An arginine, its long charged side chain set in a loop between a leucine and a proline, marked the site on 7-carboxy-7-deazaguanine synthase (QueE) from Hyperthermus butylicus. All structures and binding outcomes described here were computed, not measured.

The target sequence was: MSRSARRKTSALNTVLRVVEVFASIQGEGPFTGTYSVFVRLAGCNLRCPFCDTRYAWSLEAGKPLGVEELVEEIARYEPSLVVITGGEPLLQRHPLNSLVEGLESLGLRVQLETNGILPAPARDEQLWRVYHVVSPKDVPVRVPGAKLHPSWVDYARATGRAWFKFLVANEQHVREVAEYVAKLGIPRSRVYIMPLTPEKLDMKELLELHSRIASLAVKWRLNFSPRLHLLVQLP

The starting minibinder, 88 residues long, was: SDEFKKRFEEVVRKMEELIRRYEETGDEKYLEEALRLAEEAVRLARESGDPELISEALNLLAIVLFLQGDFEEADRVLEEAMKIWEEH

A model of the two together, with the target as the first chain:
């Protein structure tokens, strides 16, 4: 094999393109409030107008890190949860499975964040055993090309390890989410609605938006996700 | 338009299988075939004139380009998909 071909094969098996590793609080979804280490992987297959991590869109934004080195770095934080996010982490699926294997061998709990366009884990993947928060971008926000892969609903039903989180700005959006999840057969206990926050809100506006969406979550009997890290001004 | 959608869906299904085989084996021949199918999906979508199909096809092409390590081209096709969305 040529040197170039050998490098590509090695990168797929043992190396991840990583934008940042940092400790913070999981601010969203079912694990809100948990002391976490975030691993932001480079590359995304969407260009959402509301994305607050645009710096992770290009795979060139990521530094190549060996999986063993990354596991050791993560372990030094002594996290209660490892959150793998990005970009879209499933673009680096093969080395991601190796990372998950390393983290699980140390007894570390893992959560993946994904837009759900790429298929859910197969039963023989290491990713099968971790938690997933799936954030579809086709409803209500209608990002083009953002169709949720149907395997995520099957995976959630088979394992109980997936939740679905939707950005909403108003009651019409919540109605659309309710209709969407009912059509797909996703139980309300697995559904979170979360405020779609404009780029710059002052704290009063942010609290008012949280209050409105939380009230809608109660009214529609859905789970509410804050953006807690914004409220407490953490990364 | 139904004819294009049926053909488009068949091409997409074959492409997903090739990506799965690549993930299982590491054999780049499956990505090369997946790229050919992704490019065919783009051609079919453009012939249909349906901006939703075009955006979907470009997203799929970008995924294959990311997997091959062609990051610059993947970024370019995603920018094109957003431009089509803005025009719609």
């Amino acid at each position: 094999m040529s040197r170039s071909a050998r490098r590509k094969t090695s990168a797929l098996n043992t190396v991840l393109r990583v934008v940042e590793v940092f400790a913070s609080i999981q601010g969203e979804g079912p694990f809100t409030g948990t002391y976490s280490v975030f691993v932001r992987l480079a590359g995304c297959n969407l260009r959402c107008p509301f994305c607050d991590t645009r710096y992770a869109w290009s795979l060139e934004a990521g530094k190549p890190l060996g999986v063993e080195e990354l596991v050791e770095e993560i372990a030094r934080y002594e996290p209660s949860l490892v959150v793998i996010t990005g970009g879209e982490p499933l673009l680096q699926r093969h080395p991601l499975n190796s990372l998950v294997e390393g983290l699980e061998s140390l007894g570390l709990r893992v959560q993946l964040e994904t837009n759900g366009i790429l298929p859910a884990p197969a039963r023989d993947e290491q990713l099968w055993r971790v938690y997933h928060v799936v954030s579809p971008k086709d409803v209500p926000v209608r990002v083009p090309g953002a169709k949720l892969h149907p395997s995520w609903v099957d995976y959630a039903r088979a394992t109980g390890r997936a939740w679905f989180k939707f950005l909403v700005a108003n009651e019409q959006h919540v109605r659309e989410v309710a209709e969407y999840v009912a059509k797909l057969g996703i139980p309300r206990s697995r559904v979170y609605i979360m405020p779609l926050t404009p780029e710059k809100l002052d704290m009063k506006e942010l609290l008012e938006l949280h209050s409105r969406i939380a009230s809608l979550a109660v009214k529609w009997r859905l789970n509410f996700s804050p953006r807690l890290h914004l409220l407490v001004q953490l990364p | 338009s139904d004819e294009f959608k049926k053909r488009f869906e068949e091409v997409v299904r074959k492409m997903e299988e090739l990506i799965r085989r690549y993930e299982e084996t590491g054999d780049e021949k499956y990505l090369e075939e997946a790229l050919r199918l992704a490019e065919e999906a783009v051609r079919l979508a453009r012939e249909s004139g349906d901006p939703e199909l075009i955006s979907e096809a470009l997203n799929l092409l970008a995924i294959v380009l990311f997997l091959q390590g062609d990051f610059e081209e993947a970024d370019r096709v995603l920018e094109e998909a957003m431009k089509i969305w803005e025009e719609h």

That arginine, target R47, formed a salt bridge with binder D75 and lay against binder L78 and M82, all on helix 4. From helix 3, binder I63 and F66 together covered target L59, L91 and L118. Each design made edits to the best binder so far, called the parent sequence.

The first design tried Q68K+D70R, on helix 3 and the following loop, where neither original residue kept a steady hold on the target. Binding held about steady, per the model, and the parent sequence stayed. Neither new side chain found a lasting partner, which probably explained why the added positive charge mattered so little.

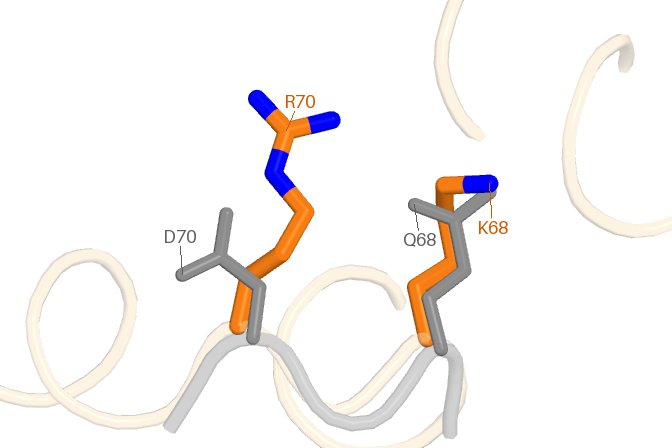
Q68K+D70R is shown with old side chains in gray and new ones in orange; target residues, blue in close-ups, are too distant to appear here. Throughout, dashed lines are the polar contacts of just the one model drawn; some don't hold up in repeat predictions, and the text doesn't count them.

In S55A+Q68L+D70R, only S55 on helix 3 had touched the target, at P144. Should the binder carry these edits, the prediction ran, its affinity would rise slightly, so this became the parent sequence. A55 still met target P144, while L68 and R70 made no steady contact. Alanine may have suited the nonpolar proline ring better than serine, though its share was not isolated.

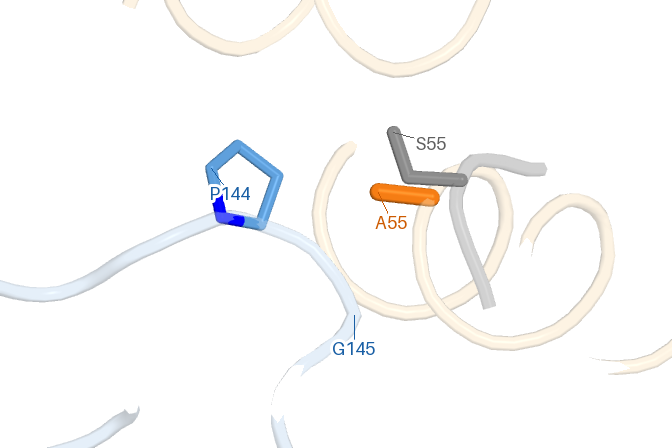
S55A is shown beside target P144 and G145.

A55S+L67W restored the serine facing target P144 and replaced a helix 3 leucine that only grazed target L91. The pair was predicted to be strongly unfavorable for binding and was dropped. W67 reached target L118, while binder E23 lost contact with target R93. The bulky ring may have disturbed the fit nearby, but the contacts did not explain so large a loss.

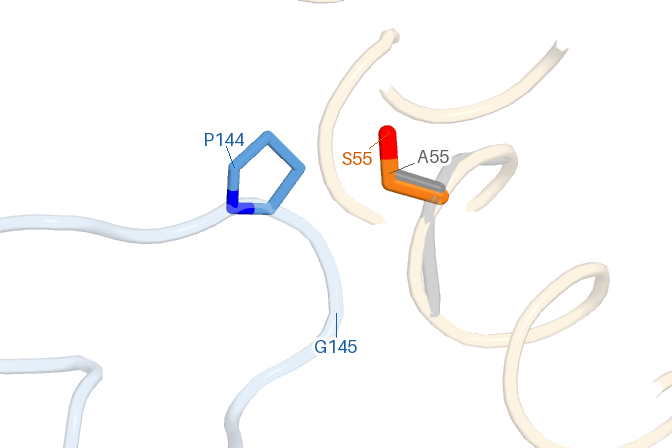
A55S appears with target P144 and G145.

A55S+W85F combined the same reversion with an edit on helix 4, where W85 had rested against target P49, R142, V143 and P144. With both in place, the binder appeared in the model to match the parent sequence, which was retained. F85 kept only target P144, which binder M82 now touched too, perhaps making up for the smaller ring.

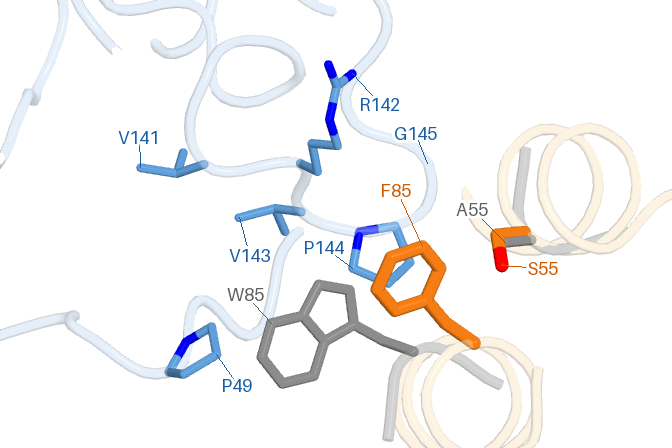
A55S+W85F is shown with target P49 and the loop from V141 to G145.

The next design tried A55S+D75E, altering the alanine at target P144 and the aspartate paired with target R47. Modelled binding dropped, and the edits were discarded. E75 kept the salt bridge, and binder E28 gained one with target K8. Glutamate's extra carbon may have made the pairing with the arginine less comfortable, although A55S could have contributed.

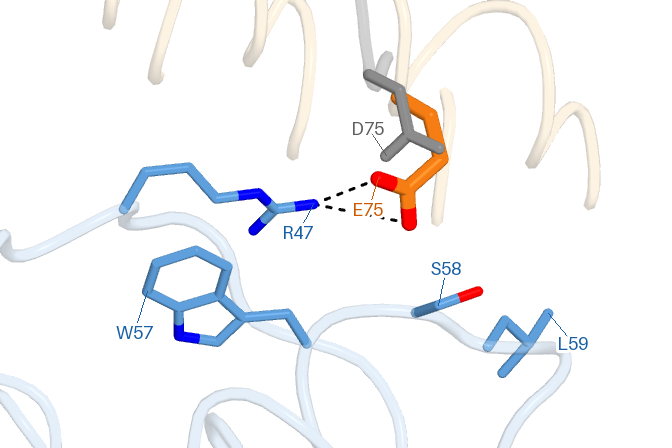
D75E is shown among target R47, W57, S58 and L59.

A55S+A62G+L65Y lay wholly in helix 3, where A55 touched target P144 but A62 and L65 had no steady target partner. Affinity was expected to fall steeply should the binder carry all three, so none was kept. The binder could no longer be placed reliably on the target. Glycine tends to loosen helices and tyrosine needs more room than leucine, so the binder's own fold may have suffered.

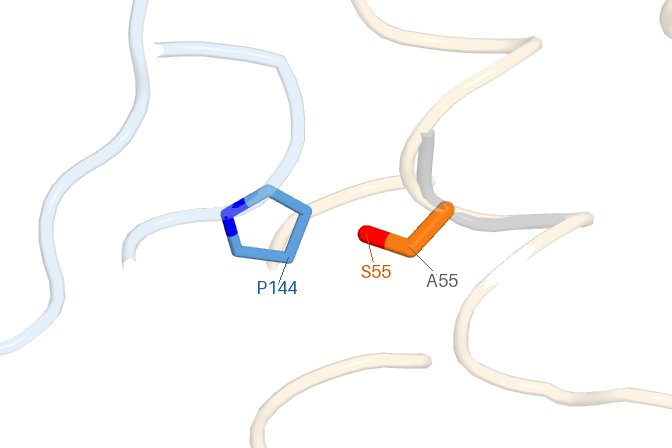
A55S is shown near target P144, with the old binder laid onto the new pose.

E16Y changed a helix 1 glutamate that had hydrogen-bonded to target H149. The edit was computed to be favorable for binding and entered the parent sequence. Y16 hydrogen-bonded to the backbone of target I117 and lay against target P119 and H149. Tyrosine probably suited this patch by offering both a flat surface for the two rings and a hydroxyl for the backbone.

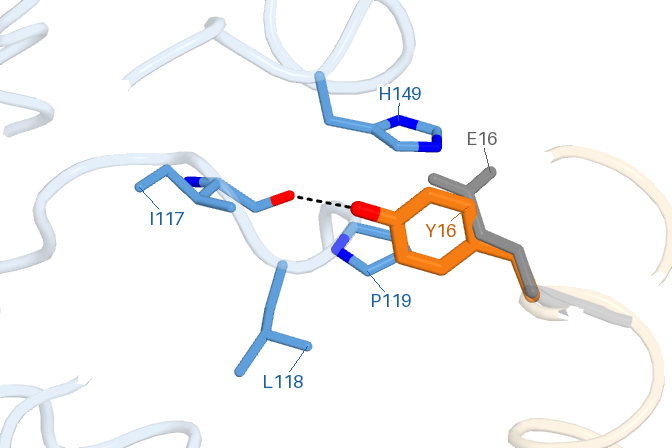
E16Y is shown with target I117, L118, P119 and H149.

Y16E+A55S+E56Y removed that tyrosine, restored the serine by target P144, and replaced E56 on helix 3, which had only brushed target G145 and K147. So edited, the binder appeared in the prediction to equal the parent sequence, which stood. E16 bonded to target H149, and Y56 leaned on target K147. The new tyrosine may have offset the loss of the old one.

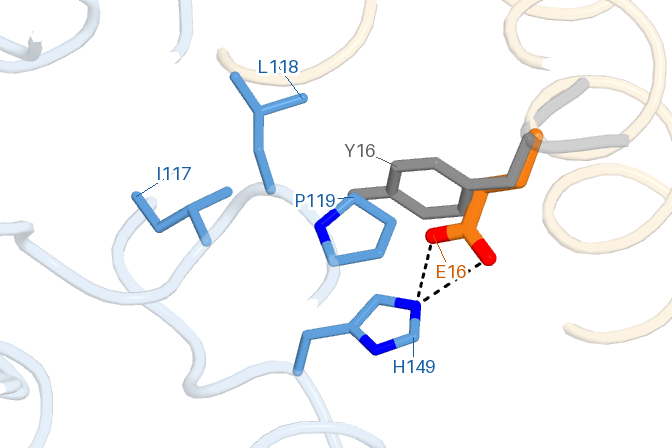
Y16E appears beside target I117, L118, P119 and H149.

I63L was tried on helix 3, where isoleucine had contacted target N45, L91 and L118. Binding probably dropped, per the model, and isoleucine stayed. L63 lost target L91, the binder shifted, and its Y16 gave up target P119 and the hydrogen bond to target I117. Since the two side chains are the same size, the position of the branch likely mattered.

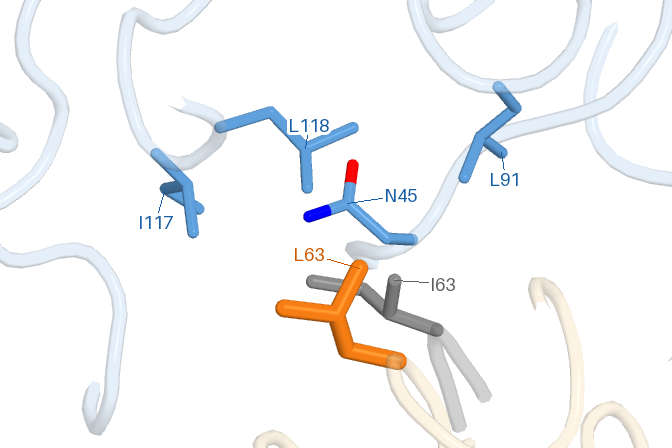
I63L is shown among target N45, L91, I117 and L118.

Y16E+A55S+M82L joined the reversions facing target H149 and P144 to an edit of M82, which had lain against target R47 and P49. Were the binder to carry them, its predicted affinity would fall sharply, and they were set aside. L82 added target W57 and E16 paired with target K147, but the binder moved and its I63 lost target N45 and L118. The missing tyrosine could have accounted for this as readily as the new leucine.

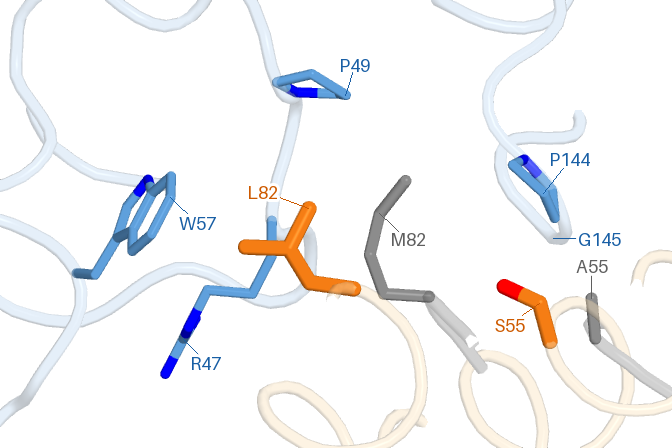
A55S+M82L is shown with target R47, P49, W57, P144 and G145.

F71W enlarged a helix 4 ring that touched only target L59 in the parent sequence. The edit was favorable for predicted binding and was carried forward. W71 spanned target R17, L59 and E60. Its broader ring probably covered the leucine along with the nonpolar stems of the two charged side chains.

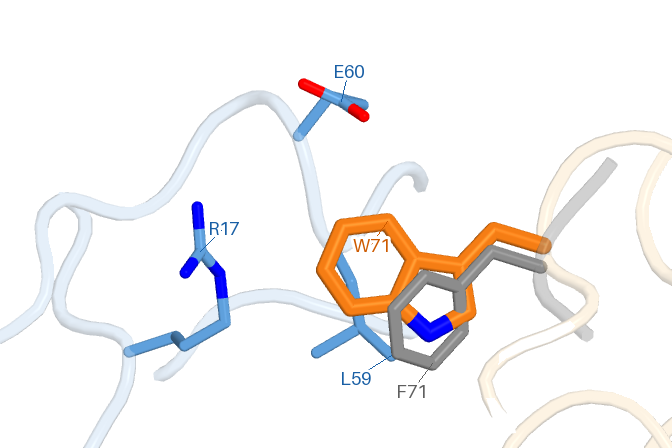
F71W is shown against target R17, L59 and E60.

F66W+W85Y changed two aromatics: F66 had touched target C44, L59 and L91, while W85 had met target P49, V143 and P144 and hydrogen-bonded to the backbone of target R142. With these edits, the modelled binder underperformed the parent sequence and was not kept. W66 added target N45 and R47, but Y85 lost the hydrogen bond along with target P49 and V143, and binder W71 lost target R17. Either crowding at position 66 or poorer coverage at 85 could have been responsible.

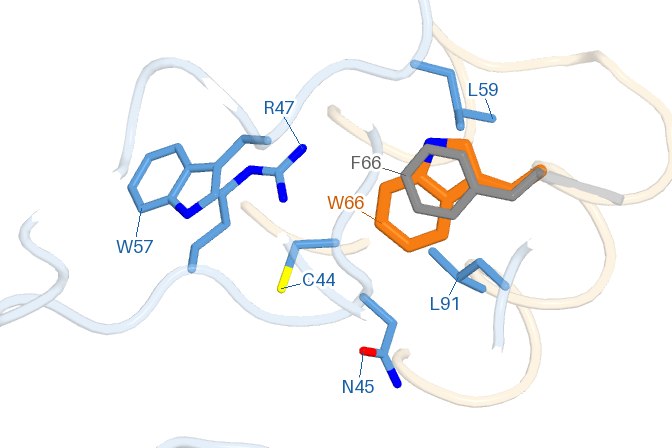
F66W is shown among target C44, N45, R47, W57, L59 and L91.

Another design tried Y16L+A55S+W71F, replacing the tyrosine at target I117, P119 and H149, the alanine at target P144, and the tryptophan across target R17, L59 and E60. Computed binding dropped far, leaving the parent sequence unchanged. L16 made no lasting contact, and F71 held only target L59. A greasy side chain at position 16 seemed insufficient to engage that patch, though the edits' costs could not be separated.

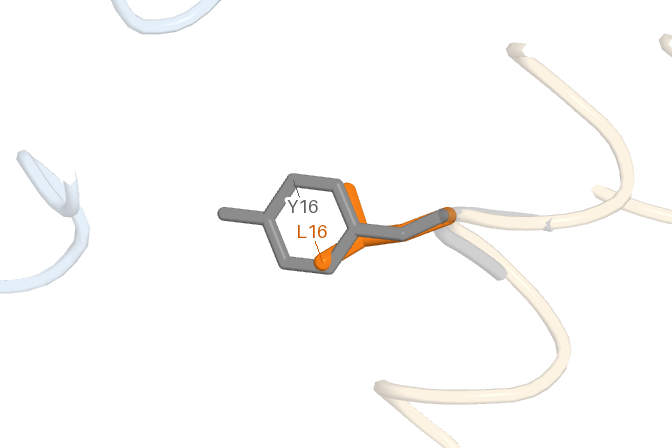
Y16L is shown with the old binder laid onto the new pose and no target residue near enough to draw.

Y16E+A55S+W71L replaced the same three residues, with the same contacts at stake. Should the binder carry this set, its affinity was predicted to fall heavily, so it too was dropped. E16 bonded to target H149, L71 reached only target L59, and the binder shifted, its N59 losing a hydrogen bond to the backbone of target P144. Removing both rings probably left it less firmly seated.

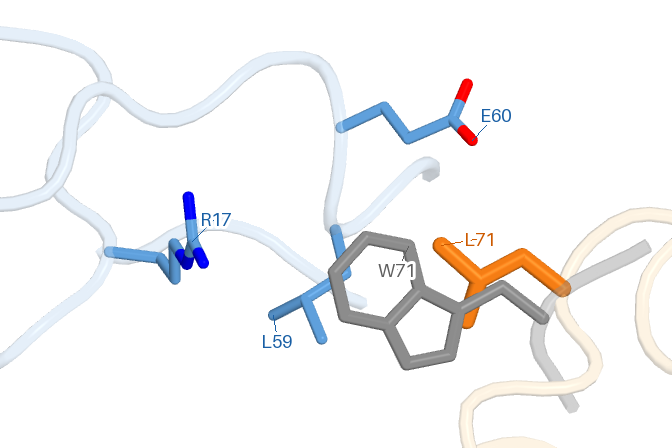
W71L appears with target R17, L59 and E60.

Y16E+A55S reverted the residues facing target H149 and P144 while leaving binder W71 alone. The pair was modelled as strongly unfavorable for binding and was rejected. E16 had no steady partner, and binder I63 lost target L118. Because A55S had been tolerated alongside W85F, losing the tyrosine was the likelier main cause.

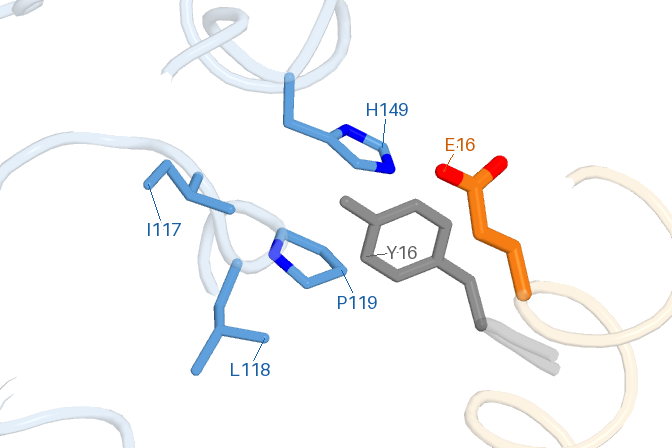
Y16E is shown near target I117, L118, P119 and H149.

The best design overall carried E16Y+S55A+Q68L+D70R+F71W and was predicted to bind far better than the starting binder. Its sequence was: SDEFKKRFEEVVRKMYELIRRYEETGDEKYLEEALRLAEEAVRLARESGDPELIAEALNLLAIVLFLLGRWEEADRVLEEAMKIWEEH

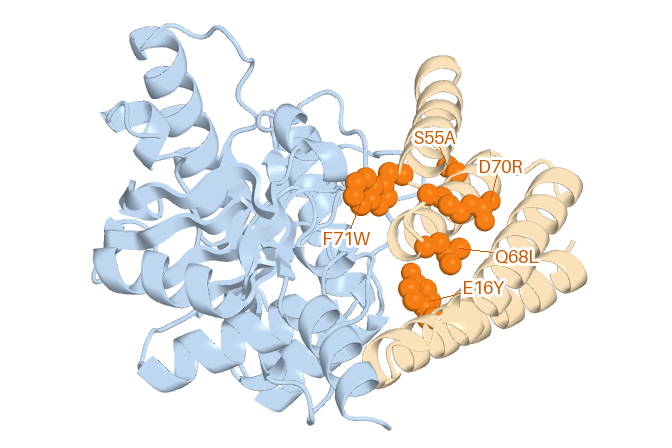
The whole final complex is shown with the target in pale blue, the binder in pale orange, and side chains that differ from the start as orange spheres.

The predictions favored two aromatics, each supported by a single edit: tyrosine at binder position 16, against target I117, P119 and H149, and tryptophan at 71, across target R17, L59 and E60. The favored binder also kept branched I63 and aromatic F66 on the target's leucines, and short, acidic D75 on target R47, flanked by its own nonpolar L78 and M82. Around target P144 it offered small A55, hydrogen-bonding N59 and aromatic W85, where phenylalanine seemed tolerable. Binder positions 68 and 70 made no steady contact.

The predictions argued against giving up Y16 without a compensating contact, and probably against leucine at 63. Designs with glycine at 62, larger rings at 65, 66 or 67, glutamate at 75 or tyrosine at 85 also fared worse, although each of those edits came with others. New contacts alone did not ensure better predicted binding, and several arrived as established ones were lost.